# Shaping a minibinder for a chalcone isomerase domain-containing protein

The surface this binder covers combines aromatic and aliphatic side chains with charged groups that can form salt bridges and hydrogen bonds. It belongs to the target, a chalcone isomerase domain-containing protein from an Oceanospirillaceae bacterium. All structures here are computed, so every effect on binding is a prediction rather than a measurement.

Target sequence: MLKGFAWPNLGSFFGFILLLYSGSLFSNQENTANKANVIASVPNYQLVGEADVHWLWVKLYTARLYTPSGFYNNTLTTLSLELTYARDFKREELIKGTLKEWQRQKLNFLPKWTEDLEKIWPNISANDRLLLSVDKDHYSDFFHNDVYIGSIKDKAFATAFTAIWLSENTQKPELRQQLIGYGS

Starting minibinder, 71 residues: MESEEDEAMKEKYEEILERAAEMLEEANENGTEIDRNKLLYYYDFLKKNKKFFGGPEARILIEILEEKLQQ

Folding the sequences together gives this model.
């Protein structure tokens, strides 16, 4: 049986390393709002901080946090989180990574969130940007290369998803410090 | 439901993945020559048994190993 092996340079992007499949099955799909297409624009906010995310020596993406003021106060607020990918990723890989980090942080999550992400998120090519915008109602809008691709209108989702990078329980505390403007 | 054999294979896959990653990291940082027999073994194992690992780590390492095999 392989014991847990701590390797100082084996950082992971929030649970991508040693991804374990949970046997959880998603419940029946239910359509959320079938509202007419909502056209949203990318917010024009101020940069708070940025960090490069690696697995081993391999750069996965650069994360950038934006807020209207350029400051982050450790509470869920109006913000944007932009990931500029350095490599290709399949949609299912992004979703599994999200689930693994939610499980590691012991966050309650809803199977519906995974279903919604499957409908919203594209496969990622290198140099693509995926942006989450959390609005004043704490709803999440997603943009792919500045094009709106969908929303999750659930404050609990915004809290759980941003916790991947911004929670004090994040897997990479030094990366968090860089994102919230304290790492320079 | 997962069988005991499936769980054992997932653990072995993770072990081999870690060993391959360590070998490649050492070569990348220190310029260490890669043993071609180990290169072939890791590549074959990880590619053949990919179903036991659902993250991007295996795909990324398989791609890097394939590139090294072509050198």

Each design is made from, and compared with, the template: the best design so far.

## 1. What do E18R and L61F do to the starting binder?

They are predicted to weaken binding greatly. In the template, binder E18 on helix 1 only grazes target F5, while L61 on helix 3 rests against target W55. The variant cannot be placed reliably, so its contacts are unknown; a rigid phenylalanine may crowd W55.

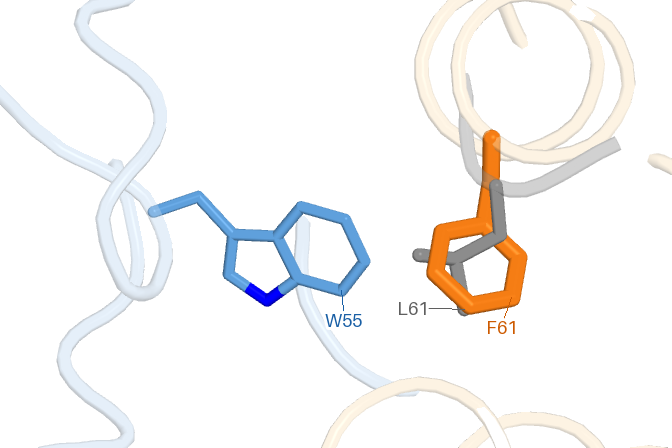
L61F beside target W55, with the variant laid onto the template's pose, the old side chain gray, the new one orange and target residues blue. Here and below, any dashes link polar atoms that lie close in one sampled model; the text goes by what most predictions agree on, which may be fewer bonds.

## 2. Do E2G and K10R make a difference?

The modelled interface is about as good as before, and the template stays. Binder positions 2, in a loop, and 10, on helix 1, make no lasting target contact with either set of side chains, although the pose shifts.

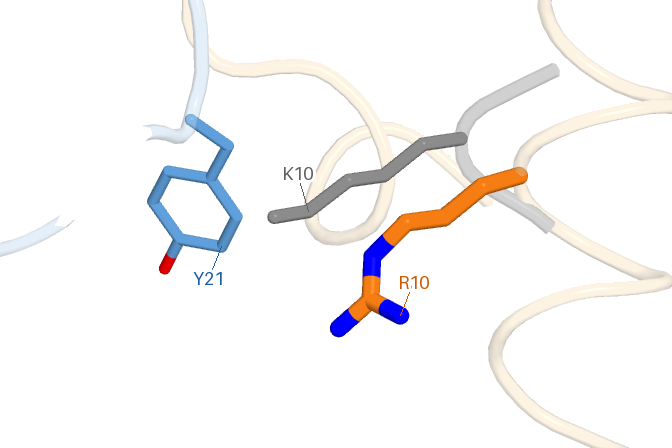
K10R shown with target Y21.

## 3. How does the complex respond to E11Q and I60F?

Its predicted stability is essentially unchanged, so neither mutation is kept. Binder position 11, on helix 1, stays out of contact. On helix 3, I60 touches target W55 and R87, and the larger F60 also reaches target L60 and F89 in a shifted pose. Broader contact need not bring an advantage.

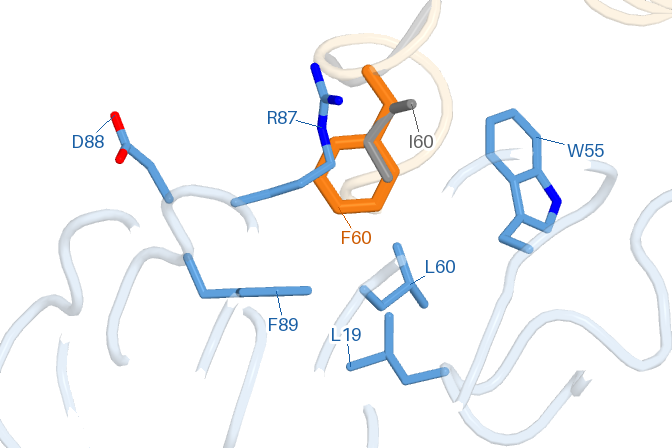
I60F among target W55, L60, R87 and F89, with the old binder laid onto the new pose.

## 4. What follows from A21L and N28Q?

This pair is predicted to destabilize the complex. On the template's helix 1, A21 brushes target L56 and W57, and N28 lies against W57. Both replacements are longer and might hold the helix away from that loop, but the variant has no dependable pose to confirm this.

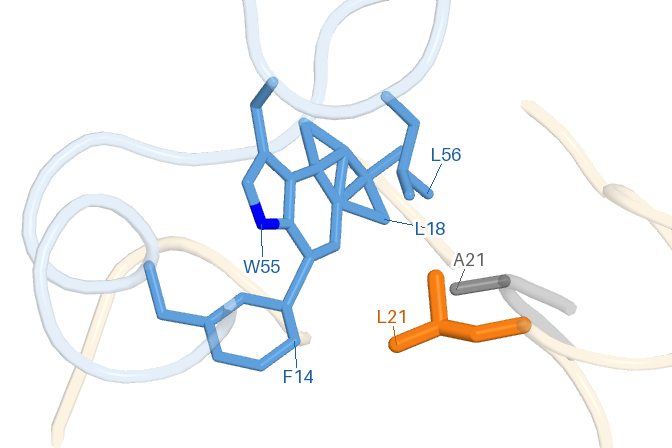
A21L with target F14, L18, W55 and L56.

## 5. How do R59K and L61W fare on helix 3?

The modelled interface deteriorates sharply. In the template, R59 forms a salt bridge with target E93 and a hydrogen bond to the backbone of target D88, while L61 meets target W55. As in design 1, the variant's placement is uncertain. Both designs put an aromatic ring at position 61, suggesting limited room there, though neither isolates that change.

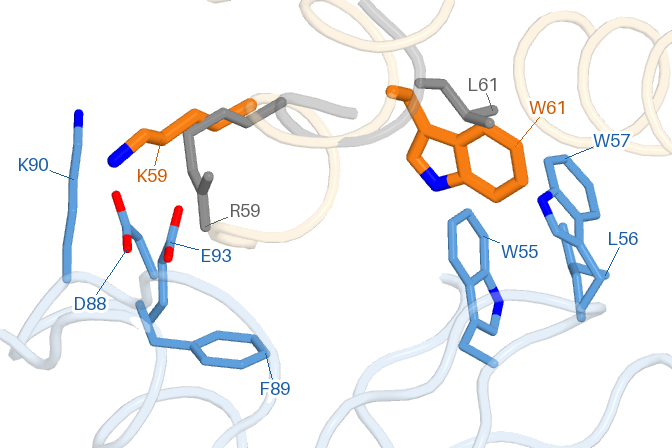
R59K and L61W with target W55, W57, D88 and E93, the variant laid onto the template's pose.

## 6. What happens with F53S and R59T?

Binding is predicted to strengthen greatly, and this design becomes the template. Binder loop residue F53 has no persistent contact, whereas S53 makes a backbone hydrogen bond with target K96. T59 trades arginine's links to target D88 and E93 for a hydrogen bond to E93.

The pose shifts, bringing binder L17 against target W55 and binder A21 against W55 and L56. Smaller side chains may let the binder settle more closely, but the credit belongs to the pair.

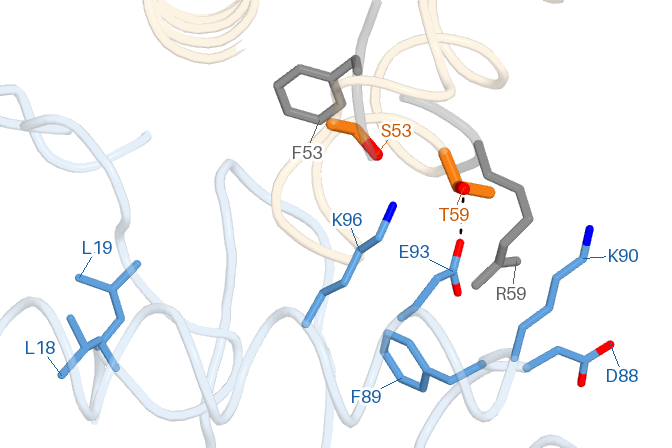
R59T and F53S with target D88, F89, E93 and K96.

## 7. Where do N28H and P56A lead?

They are predicted to stabilize the complex, and both join the template. Binder position 28 still meets target W57, and position 56 still meets target F89 and E93. Histidine may suit the tryptophan ring, while alanine frees the start of helix 3 from proline's constraint.

A shift in pose costs binder A21 its contact with target L56 but separates binder K50 from target K90, plausibly easing repulsion between positive charges.

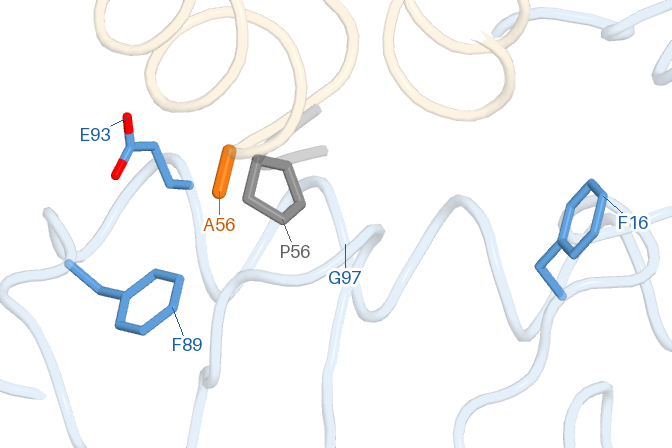
P56A with target F16, F89, E93 and G97.

## 8. What is the effect of E18D and E57L?

A large weakening of binding is predicted. Binder position 18 merely moves its glancing contact from target L10 to F13. On helix 3, E57 lies against target W55 and forms a salt bridge with target K100. L57 keeps W55 and adds F13 but cannot pair with a charge. The binder also shifts and loses the bond from S53 to target K96, so the missing polar links may outweigh the added hydrophobic contact.

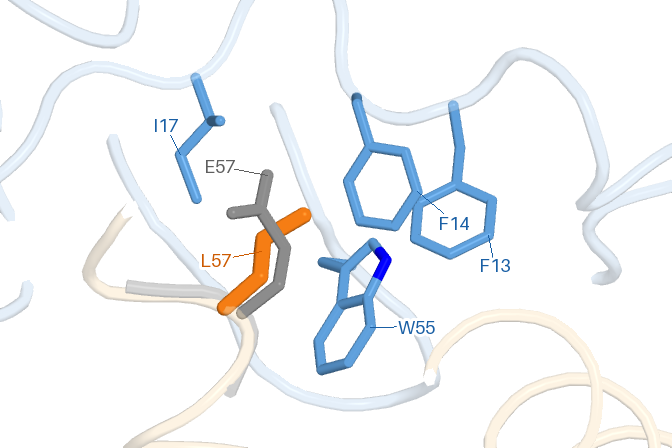
E57L with target F13, F14, I17 and W55, the old binder laid onto the new pose.

## 9. What do A21N and I64L bring?

They are predicted to destabilize the complex severely. Binder position 21 moves from target W55 to L56, while position 64, on helix 3, keeps target W57 and adds V58. In the altered pose, binder I60 leaves V58 and S53 loses its bond to target K96. Asparagine's polar amide may be poorly suited to these hydrophobic neighbors, although I64L could contribute too.

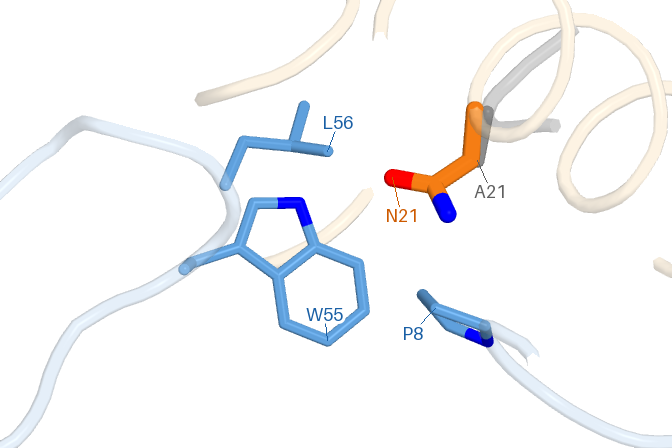
A21N with target P8, W55 and L56, the old binder laid onto the new pose.

## 10. What if E18D is paired with E57W?

The modelled interface deteriorates. Binder W57 spreads across target F13, F14, I17, W55, L60, F89 and E93, with a backbone hydrogen bond to E93. Binder D18 meets target F14, and both it and binder E14 form salt bridges with target K96.

However, the salt bridge to target K100 disappears, and the shifted binder loses its links from L24, E25 and S53 to target W57, L56 and K96, respectively. With E18D in common, tryptophan fares less badly than leucine, yet its new contacts apparently cannot repay those losses.

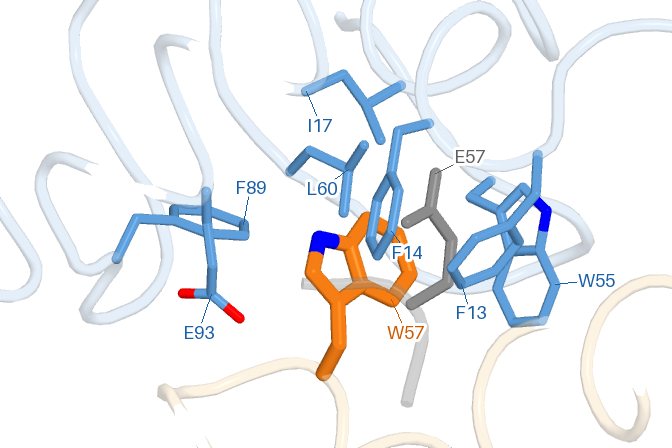
E57W among target F13, F14, I17, W55, L60, F89 and E93.

## 11. How does helix 1 take K10F and A21Y?

These mutations are predicted to weaken binding. Binder K10 skims target F5 and W7, whereas F10 rests on F5. Binder Y21 extends alanine's contact with target W55 to F13, F14 and L56. These contacts do not explain the decline, though every design that enlarges position 21 has fallen behind.

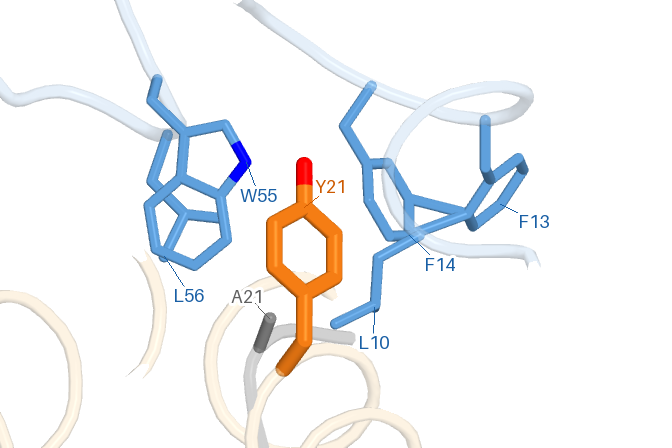
A21Y with target L10, F13, F14, W55 and L56.

## 12. What comes of L17F and L24V?

The modelled interface improves, making this the new template. The pose adjusts, but both helix 1 positions keep their partners: target W55 for position 17 and target W57 for position 24. An aromatic ring beside one tryptophan and a shorter side chain beside the other may fit more snugly; their separate effects are unknown.

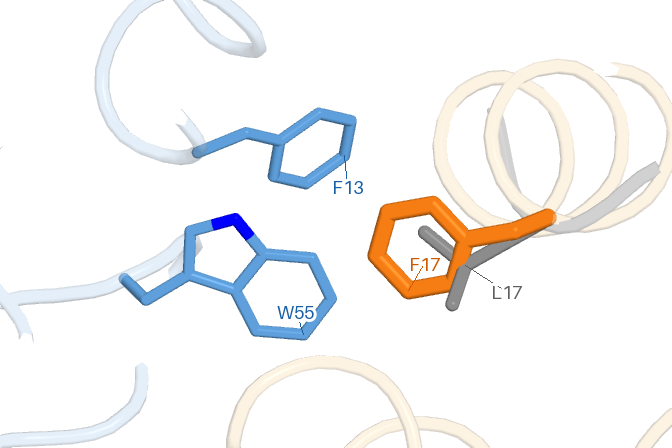
L17F with target F13 and W55, the old binder laid onto the new pose.

## 13. Do N30P and L61I alter the fit?

Together they are predicted to destabilize the complex. Binder position 30 stays off the target, and I61 touches target W55 as leucine does, though the pose moves. The contacts offer no clear cause. Proline may disturb helix 1, or isoleucine's branching near the backbone may fit less well.

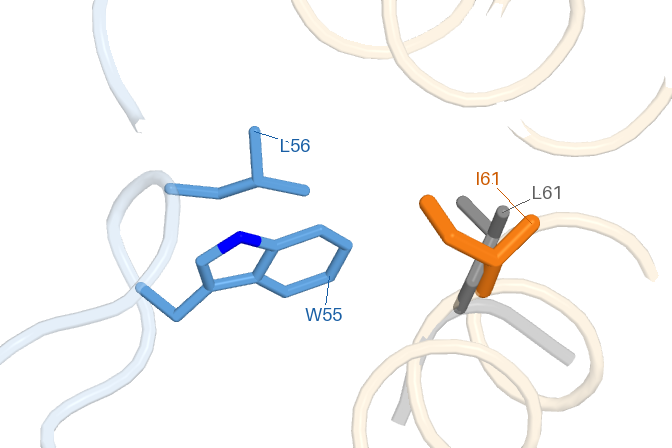
L61I with target W55 and L56.

## 14. How much do K10H and E22A matter?

Predicted binding holds about level, and the template is retained. Binder position 10 has no regular target partner before or after. On the same helix, E22A removes only a faint contact with target A6, which appears dispensable.

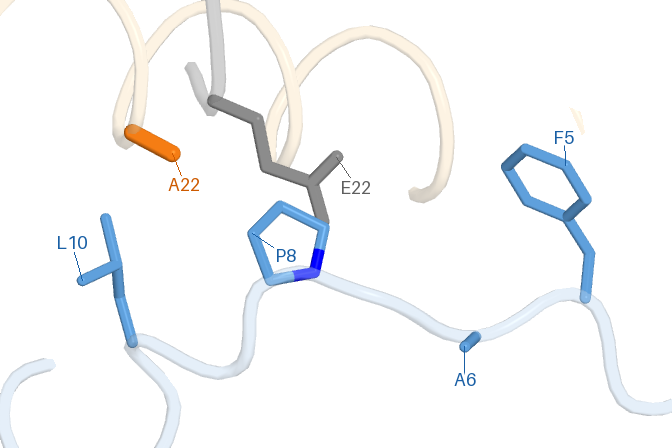
E22A with target F5, A6, P8 and L10.

## 15. What results from H28I and N30Y?

The modelled interface deteriorates greatly. The pose shifts, yet binder position 28 still touches target W57 and position 30 still lacks a partner, so the contacts leave the loss unexplained. Branched isoleucine may match the tryptophan less well than flat histidine, but an indirect effect of Y30 remains possible.

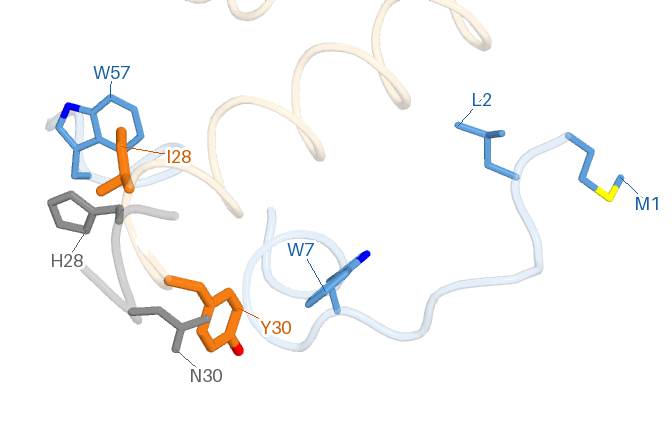
H28I and N30Y with target M1, L2, W7 and W57.

## What this target wants from a binder

Design 12 is the best overall. It carries L17F, L24V, N28H, F53S, P56A and R59T, has a confidently modelled interface, and is predicted to bind much more strongly than the starting binder.

Final sequence: MESEEDEAMKEKYEEIFERAAEMVEEAHENGTEIDRNKLLYYYDFLKKNKKFSGGAEATILIEILEEKLQQ

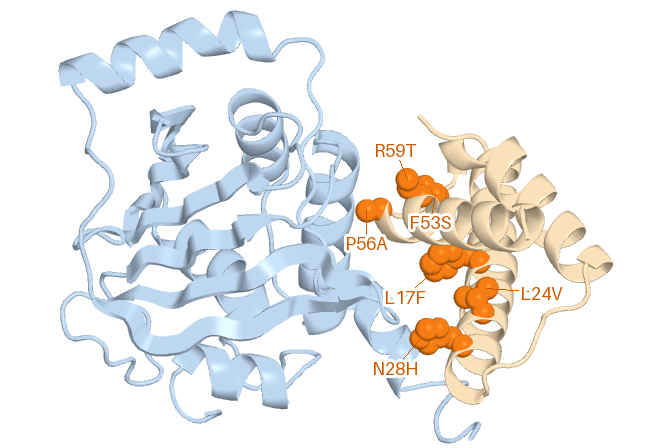
The whole final complex, with the target pale blue, the binder pale orange and side chains that differ from the start as orange spheres.

The predictions favor two helices fitted around the target's W55 and W57. Binder F17, A21, E57, I60 and L61 give W55 a mostly hydrophobic surround, with A21 and E57 also meeting target F13. Aliphatic V24 and I64 and the ring of H28 cover target W57, while binder E25 rests against target L56.

Alongside this core, they favor compact side chains and polar links: binder S53 hydrogen-bonded to target K96, A56 against target F89 and E93, and T59 hydrogen-bonded to E93. Acidic binder E63 pairs with target R87.

Because the mutations come in pairs, preferences at single positions are inferences. The predictions favor keeping alanine at binder position 21, glutamate at 57 and leucine at 61, and avoiding like charges near target K90. They also argue against adding bulk simply to touch more of the target, especially when it displaces existing polar links.